The target is a DUF424 domain-containing protein from an unclassified archaeon, and the chain used here may be only one domain of it. Every structure and every binding result described below is computed; none has been measured in a laboratory.

Target sequence: MHGLRRQVPHKNMIFSKTHKSGNELLLSACDSSLIGSKLTNGEGGVIEVSENFYGNTETTPEQLLILIRSATIVNLLGQETIKAAAENKICTPENIITIQGVPHAQIFRIF

The binding site is mostly β-strand, with a short helical stretch at Asn52–Tyr54 and a loop at the C-terminal end. Greasy residues (Ile47, Ile73, Ile97, Phe108, Phe111) lie among polar and charged ones (Glu24, Glu43, Glu48, His104, Gln106), so a binder has to satisfy both. The starting binder is a small helical protein of 87 residues that meets this surface mainly with its second and third helices.

Starting binder sequence: MSAEELYNLLITQIYIAKGGGDEQIWESFLQKLEEAKSSPEKLKSVVRKLLLTIDAYKGQVSEEYNEQFEKLKKAAEEFLKALEEAQ

This is the structural model for those sequences.
């Protein structure tokens, strides 16, 4: 973790949040640079990428993998977040769609 | 309503949510519900995940969609209740 003191190299990190209800555990994670963005699917719908859903906790790729392992559903948004998950075989190309050039995946871990 | 009618209502509400944005989330649930439709235990699992996702997504959508999300949540809750009562 290179922290906020570095001038340039870490302008885009992974944020994550765990949501729980009963035995269900949703991990949501996204590239930090996407927080506050508005994404549209081309049908007029607008999605604000918010801290309420994706969190504001800096998460390393290693930490992300640990969190994903305990989750029963996973929501990933952004190139760095998807790269971290794909490098650890969490998602495959079939799981990934693109919204305004931003890769997005939702994965059901326990059915 | 019957369980079949509640299922169809839920599917309708998910389609409406899909049209409002973040298509991947809602399409994933449509696919999983279809895969699970002959297994009450799998259906309950998918609907519980859907309810968690709906609750977690509060604040992700503009205020104009609040009523839509409440209808979706209610449809999911009623379908889950019907599945649990059939046990």
């Amino acid at each position: 973790m290179h922290g906020l003191r570095r001038q340039v190299p870490h302008k885009n990190m992974i944020f994550s949040k765990t949501h729980k209800s009963g035995n269900e555990l949703l991990l949501s994670a996204c590239d930090s640079s996407l927080i506050g963005s508005k994404l549209t699917n081309g049908e007029g719908g607008v999605i604000e990428v918010s801290e309420n859903f994706y969190g504001n906790t800096e998460t390393t790729p290693e930490q992300l993998l640990i969190l994903i392992r305990s989750a029963t559903i996973v929501n990933l948004l952004g190139q760095e977040t998807i790269k971290a998950a794909a490098e650890n075989k969490i998602c495959t190309p079939e799981n990934i769609i693109t919204i305004q050039g931003v890769p997005h995946a939702q994965i059901f871990r326990i059915f | 309503m019957s369980a079949e009618e509640l299922y169809n209502l839920l599917i309708t509400q998910i389609y409406i949510a899909k049209g409002g944005g973040d298509e991947q989330i809602w399409e994933s649930f449509l696919q999983k519900l279809e895969e699970a439709k002959s297994s009450p235990e799998k259906l309950k699992s998918v609907v519980r995940k859907l309810l968690l996702t709906i609750d977690a997504y509060k604040g992700q959508v503009s205020e104009e969609y609040n009523e839509q999300f409440e209808k979706l949540k209610k449809a999911a809750e009623e379908f889950l209740k019907a599945l649990e009562e059939a046990q």

The first candidate is G20V. Binder Gly20 sits at the end of helix 1, only just within reach of target Gly45 and Val46. The model suggests that G20V leaves affinity for the target higher than before, so Val20 is carried forward. The modelled contacts hardly change, and they don't explain the gain.

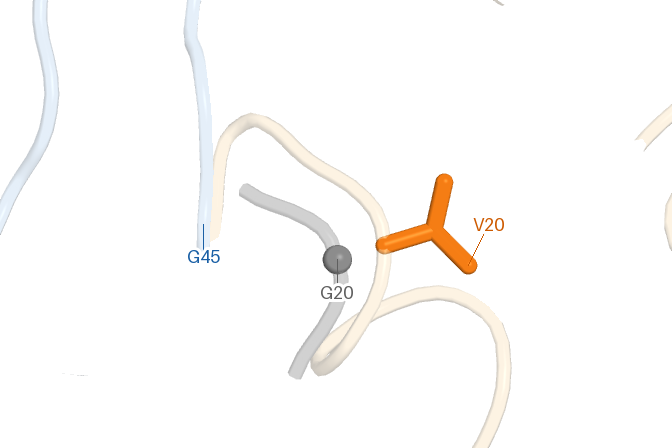
Close-up of G20V beside target Gly45, with the old side chain in gray, the new one in orange and the target in blue. Here and below, any dashes link polar atoms that lie close in one sampled model; a bond that most other predictions lack is treated as absent in the text.

Next comes S45Q + A56V, both on helix 3. Ser45 grazes target Glu24, Ile110 and Phe111, while Ala56 lies against His19 and Phe53. Judged on predicted binding to the target, the variant binds far less strongly than the running best, and it is dropped. Gln45 now rests on Phe111, and Val56 keeps its neighbors, but binder Tyr57 loses Phe53. Extra bulk at position 56 may be the problem, though the pair can't separate the two substitutions.

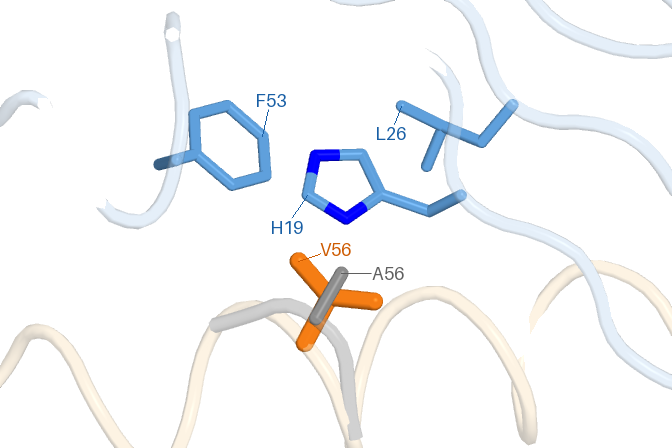
Close-up of A56V with target His19, Leu26 and Phe53.

A56Y tests the same alanine alone, replacing its small methyl with a large aromatic ring. With A56Y in place, the binder appears to underperform the running best by a wide margin, and Ala56 stays. The model can't place this variant reliably on the target, so there are no new contacts to read. A ring is probably too big for the space beside His19 and Phe53.

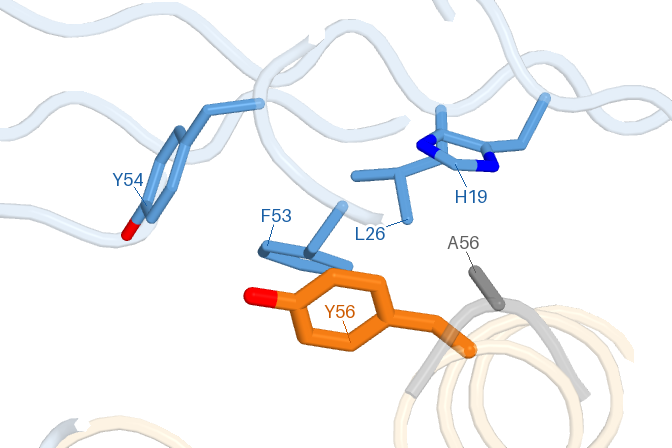
Close-up of A56Y, laid onto the earlier design's pose, with target His19, Leu26, Phe53 and Tyr54.

S28T + F29Y moves to helix 2, where Ser28 hydrogen-bonds to target Gln106 and Phe29 lies against Ile73 and Phe108. The S28T + F29Y mutant should bind the target far less avidly than the running best, by the model's estimate, and is not kept. Thr28 holds its hydrogen bond and adds contact with Phe108, but Tyr29 loses Ile73, and binder Asp22 loses His104. The tyrosine hydroxyl may sit poorly near greasy residues, but either substitution could be at fault.

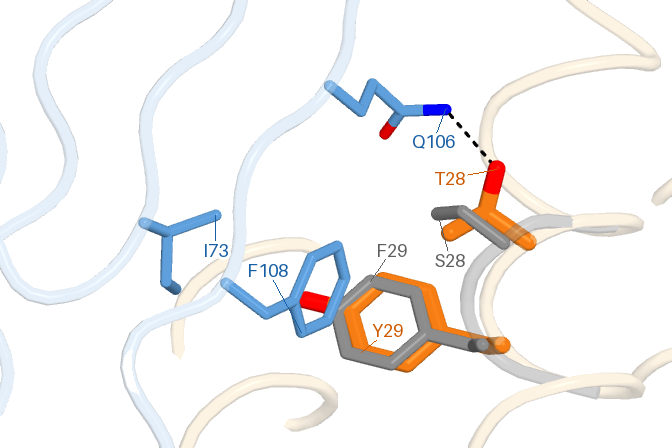
Close-up of S28T and F29Y with target Ile73, Gln106 and Phe108.

V20I + G21S + I25V + F29Y tries the tyrosine again without the threonine. Val20 grazes Gly45 and Val46, Gly21 has no steady partner, Ile25 contacts Gln106 and hydrogen-bonds to it through its backbone, and Phe29 is as before. The model suggests that the four substitutions together leave affinity for the target about where it was, and the running best stands. Tyr29 again loses Ile73 and Val25 loses the backbone hydrogen bond, yet there is no clear predicted cost. F29Y is therefore tolerable in at least this company.

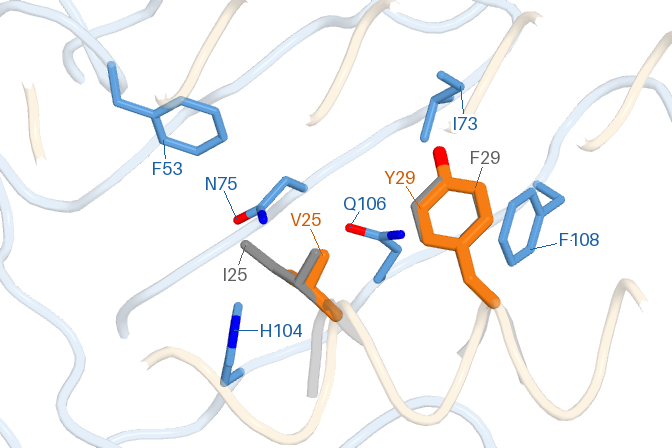
Close-up of I25V and F29Y with target Phe53, Ile73, Asn75, His104, Gln106 and Phe108.

I25V + A56I pairs a slight trim at the Gln106 contact with a larger aliphatic side chain against His19 and Phe53. Assessed for binding to the target, the variant is predicted to bind far less strongly than the running best, and it is set aside. Ile56 still touches both neighbors, while Asp22 loses its contact and hydrogen bond with His104. Added bulk at position 56 is again a plausible cause, although this candidate alone doesn't isolate it.

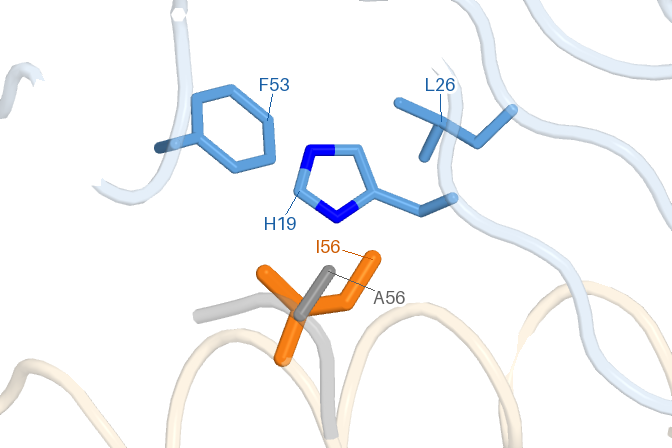
Close-up of A56I with target His19, Leu26 and Phe53.

E23K + I25V + S28T + F29Y adds a charge swap to helix 2. Glu23 lies near target Glu43, like charge facing like; the other three positions start with the contacts already described. With these substitutions in place, the binder appears to underperform the running best, and none is kept. Lys23 does form a salt bridge with Glu43 and reaches Asn41, but the Ile73 contact of Phe29 and the side-chain hydrogen bond from Gln24 to the backbone of Asn95 are lost. The new charge pairing evidently doesn't make up for whatever the set costs.

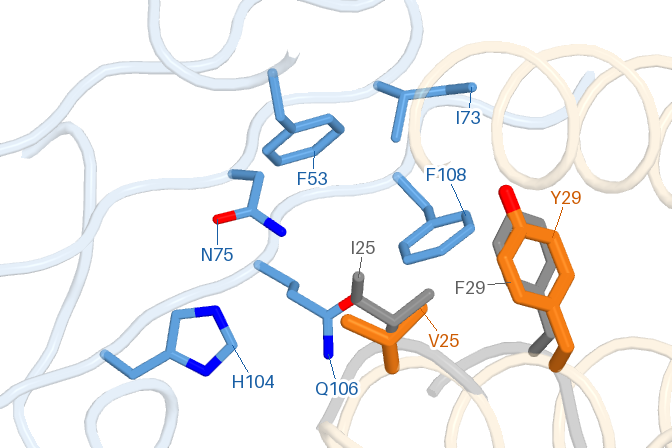
Close-up of I25V and F29Y with target Phe53, Ile73, Asn75, His104, Gln106 and Phe108.

G19L + D22W + Q24S + A56R is a bolder set. Gly19 grazes Gly45; Asp22 contacts Ile47 and His104 and hydrogen-bonds to the latter; Gln24 covers Ile97, His104 and Ala105 besides bonding to the Asn95 backbone; Ala56 keeps its usual place. The mutant should bind the target far less avidly than the running best, according to the model, and is rejected. No dependable pose emerges, so the individual losses can't be sorted out, though a long, charged arginine in place of Ala56 is an unpromising change.

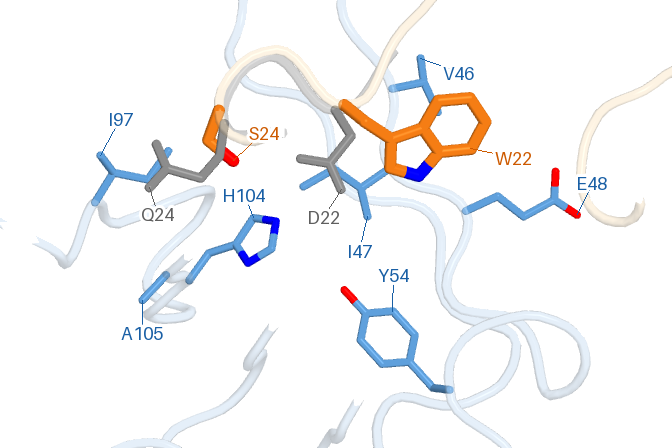
Close-up of D22W and Q24S, laid onto the earlier design's pose, with target Val46, Ile47, Glu48, Tyr54, Ile97, His104 and Ala105.

G19K + Q24V returns to two of those positions with different chemistry. Gly19 still only grazes Gly45, and Gln24 has the contacts just listed. The model suggests that G19K + Q24V leaves affinity for the target higher than before, and both substitutions are carried forward. Lys19 now lies against Glu43, where its positive charge is a sensible match. Val24 gives up the hydrogen bond to Asn95 but keeps Ile97, His104 and Ala105. The share due to each is unknown.

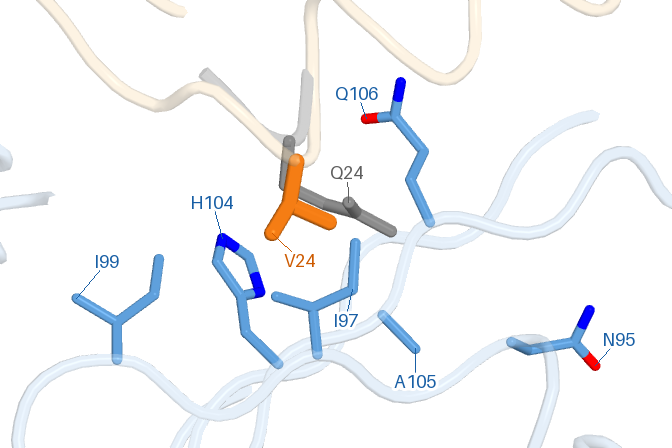
Close-up of Q24V with target Asn95, Ile97, Ile99, His104, Ala105 and Gln106.

I25V now stands alone, at the residue that touches Gln106 and bonds to it through its backbone. In predicted binding to the target, the variant is about as strong as the running best, which stays unchanged. Val25 keeps both interactions, so losing one methylene seems to matter little here.

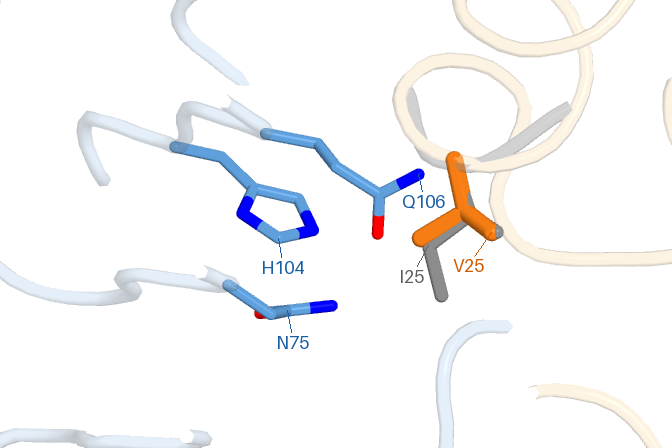
Close-up of I25V with target Asn75, His104 and Gln106.

K19N + G21N + A36E + A56P spans three regions. Lys19 touches Glu43, Gly21 makes a backbone hydrogen bond to Asn41, Ala36 lies on Phe111, and Ala56 on His19 and Phe53. With all four in place, the binder appears to underperform the running best, and it is discarded. Asn19 loses Glu43, Asn21 loses its hydrogen bond, and Glu36 shifts to Ile110. Proline often disturbs helices, which may count against A56P, but the blame can't be divided.

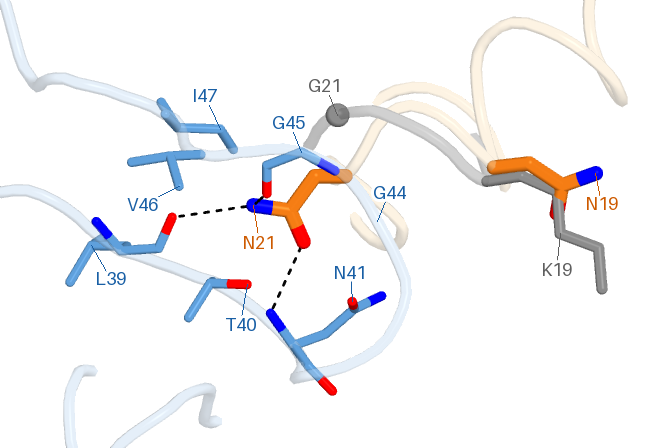
Close-up of K19N and G21N with target Leu39, Thr40, Asn41, Gly44, Gly45, Val46 and Ile47.

A36I + T53S involves Ala36, resting on Phe111, and Thr53, which skims Leu26, Ile73 and Gln106. The mutant should bind the target much as the running best does, on the model's estimate, so neither substitution is adopted. Ile36 has no steady contact and Ser53 no longer reaches Gln106. These losses at the edges seem to carry little weight.

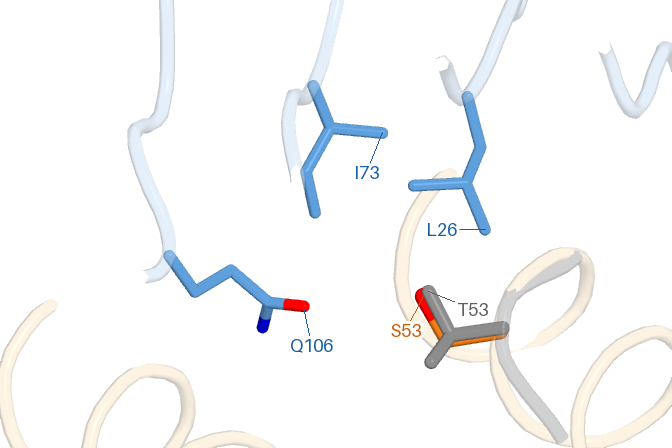
Close-up of T53S with target Leu26, Ile73 and Gln106.

L52Q + A56V goes to the middle of helix 3. Leu52 is surrounded by His19, Lys20, Ser21, Glu24, Leu25 and Leu26, with Ala56 close by. The model suggests that L52Q + A56V leaves affinity for the target far lower than before, and the running best is kept. Gln52 hydrogen-bonds to the backbone of His19 and Glu24 but loses contact with Leu25 and Leu26. A polar side chain is a poor replacement for leucine there, though A56V may share the cost.

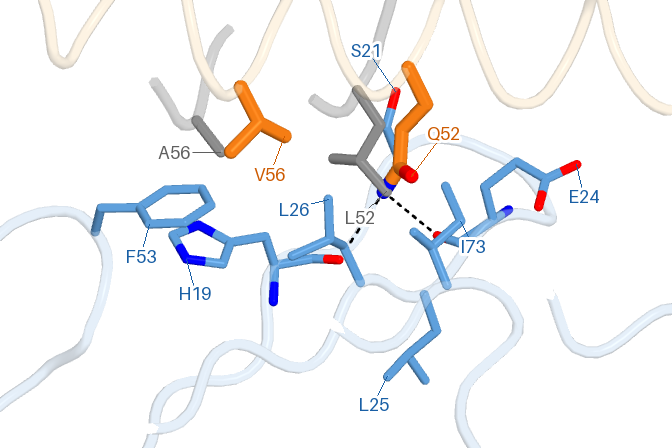
Close-up of L52Q and A56V with target His19, Ser21, Glu24, Leu25, Leu26 and Phe53, and Ile73.

V20H changes a residue whose link to target Val46 runs from backbone to backbone. Measured by predicted binding to the target, the variant is about level with the running best, and Val20 remains. His20 keeps that bond, which doesn't depend directly on the side chain.

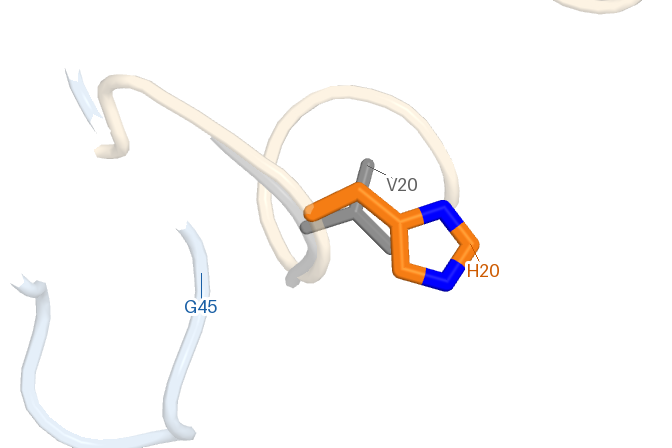
Close-up of V20H with target Gly45.

E23F replaces a charged residue that touches Asn41 with an aromatic one. With E23F in place, the binder appears to match the running best, and Glu23 is retained. Phe23 gains Ile97 and Ile99, a natural greasy pairing, but Gln60 loses its side-chain hydrogen bond to the Glu48 backbone. The gain and the loss may offset each other.

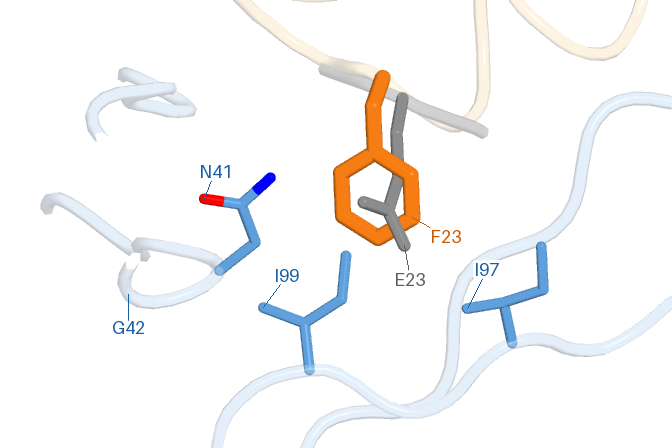
Close-up of E23F with target Asn41, Gly42, Ile97 and Ile99.

Q60Y sits toward the end of helix 3, where Gln60 hydrogen-bonds to Ser50 and the Glu48 backbone and touches Phe53. The Q60Y mutant should bind the target about as the running best does, again by prediction, and Gln60 stays. Tyr60 keeps only its contact with Ser50, while Glu23 gains a hydrogen bond to Asn41. The contacts don't show clearly why the result holds level.

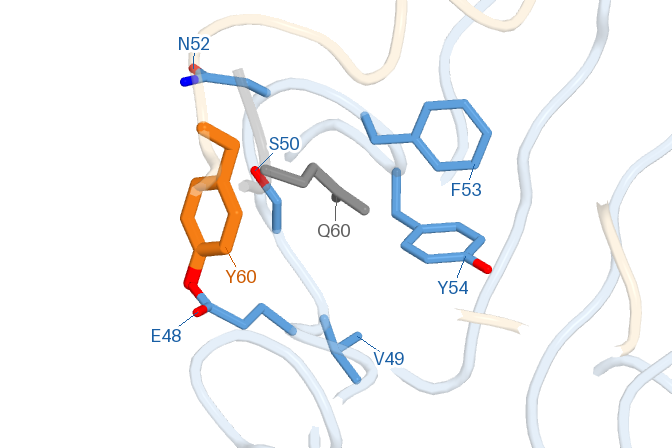
Close-up of Q60Y with target Glu48, Val49, Ser50, Asn52, Phe53 and Tyr54.

S28N + Y57S + G59D + S62L combines one helix 2 position with the far end of helix 3 and the loop after it. Ser28 hydrogen-bonds to Gln106, Tyr57 lies on Phe53, Gly59 grazes Asn52, and Ser62 has no steady partner. The model suggests that the four together leave affinity for the target higher than before, and all are carried forward. Asn28 keeps its hydrogen bond and adds contact with Phe108, Ser57 still touches Phe53, Asp59 hydrogen-bonds to Asn52, and Leu62 reaches target Val46 and Glu48. New polar and greasy contacts both fit the gain, but no single substitution can claim it.

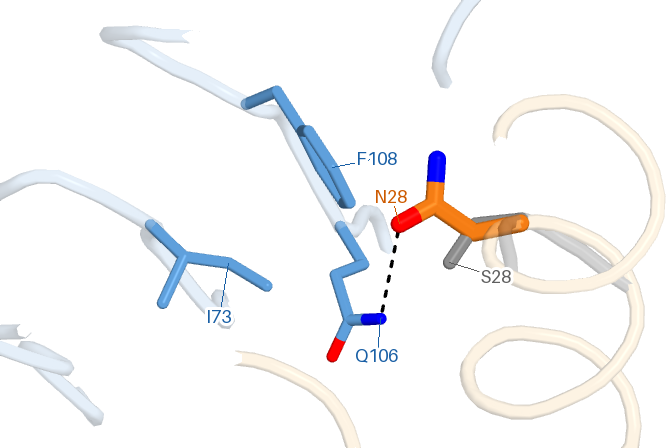
Close-up of S28N with target Ile73, Gln106 and Phe108.

This variant is the overall best, predicted to bind far more strongly than the starting binder. It carries G19K, G20V, Q24V, S28N, Y57S, G59D and S62L.

Final binder sequence: MSAEELYNLLITQIYIAKKVGDEVIWENFLQKLEEAKSSPEKLKSVVRKLLLTIDASKDQVLEEYNEQFEKLKKAAEEFLKALEEAQ

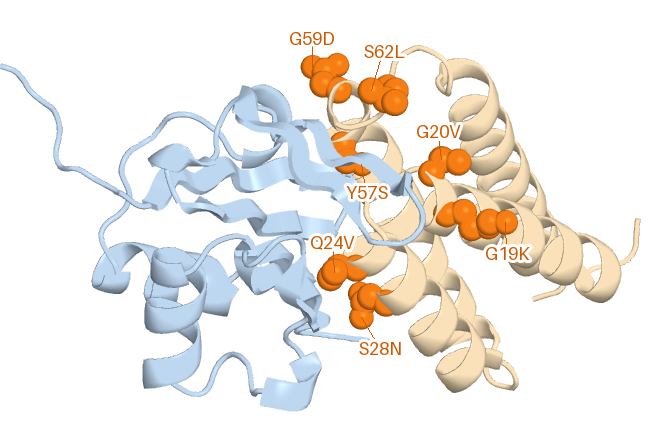
The whole final complex, target in pale blue and binder in pale orange, with the side chains that differ from the start shown as orange spheres.

What the predictions favor is a binder whose third helix fits closely. Position 56 wants to stay a small alanine: every larger replacement there comes with a loss, and A56Y shows it alone. Position 52 probably wants a greasy leucine among His19, Leu25 and Leu26, and a polar residue is best avoided. Nearby, Lys49 pairs with Glu24 in a salt bridge that looks worth keeping, though no substitution tests it. On helix 2, a greasy residue at position 24 suits Ile97 and Ala105, and a polar one at position 28 can hold Gln106. Asparagine appears in a better design, whereas threonine appears only in worse ones, always alongside F29Y. Phenylalanine at position 29 is the safer choice beside Ile73 and Phe108, although tyrosine is tolerated in one combination. At the edges, valine at position 20 helps when introduced, and a lysine at position 19 suits Glu43. Asp59 near Asn52 and Leu62 near Val46 look useful but remain unproven singly. Positions 23, 25 and 60 tolerate the single changes tried, so they are reasonable places to vary.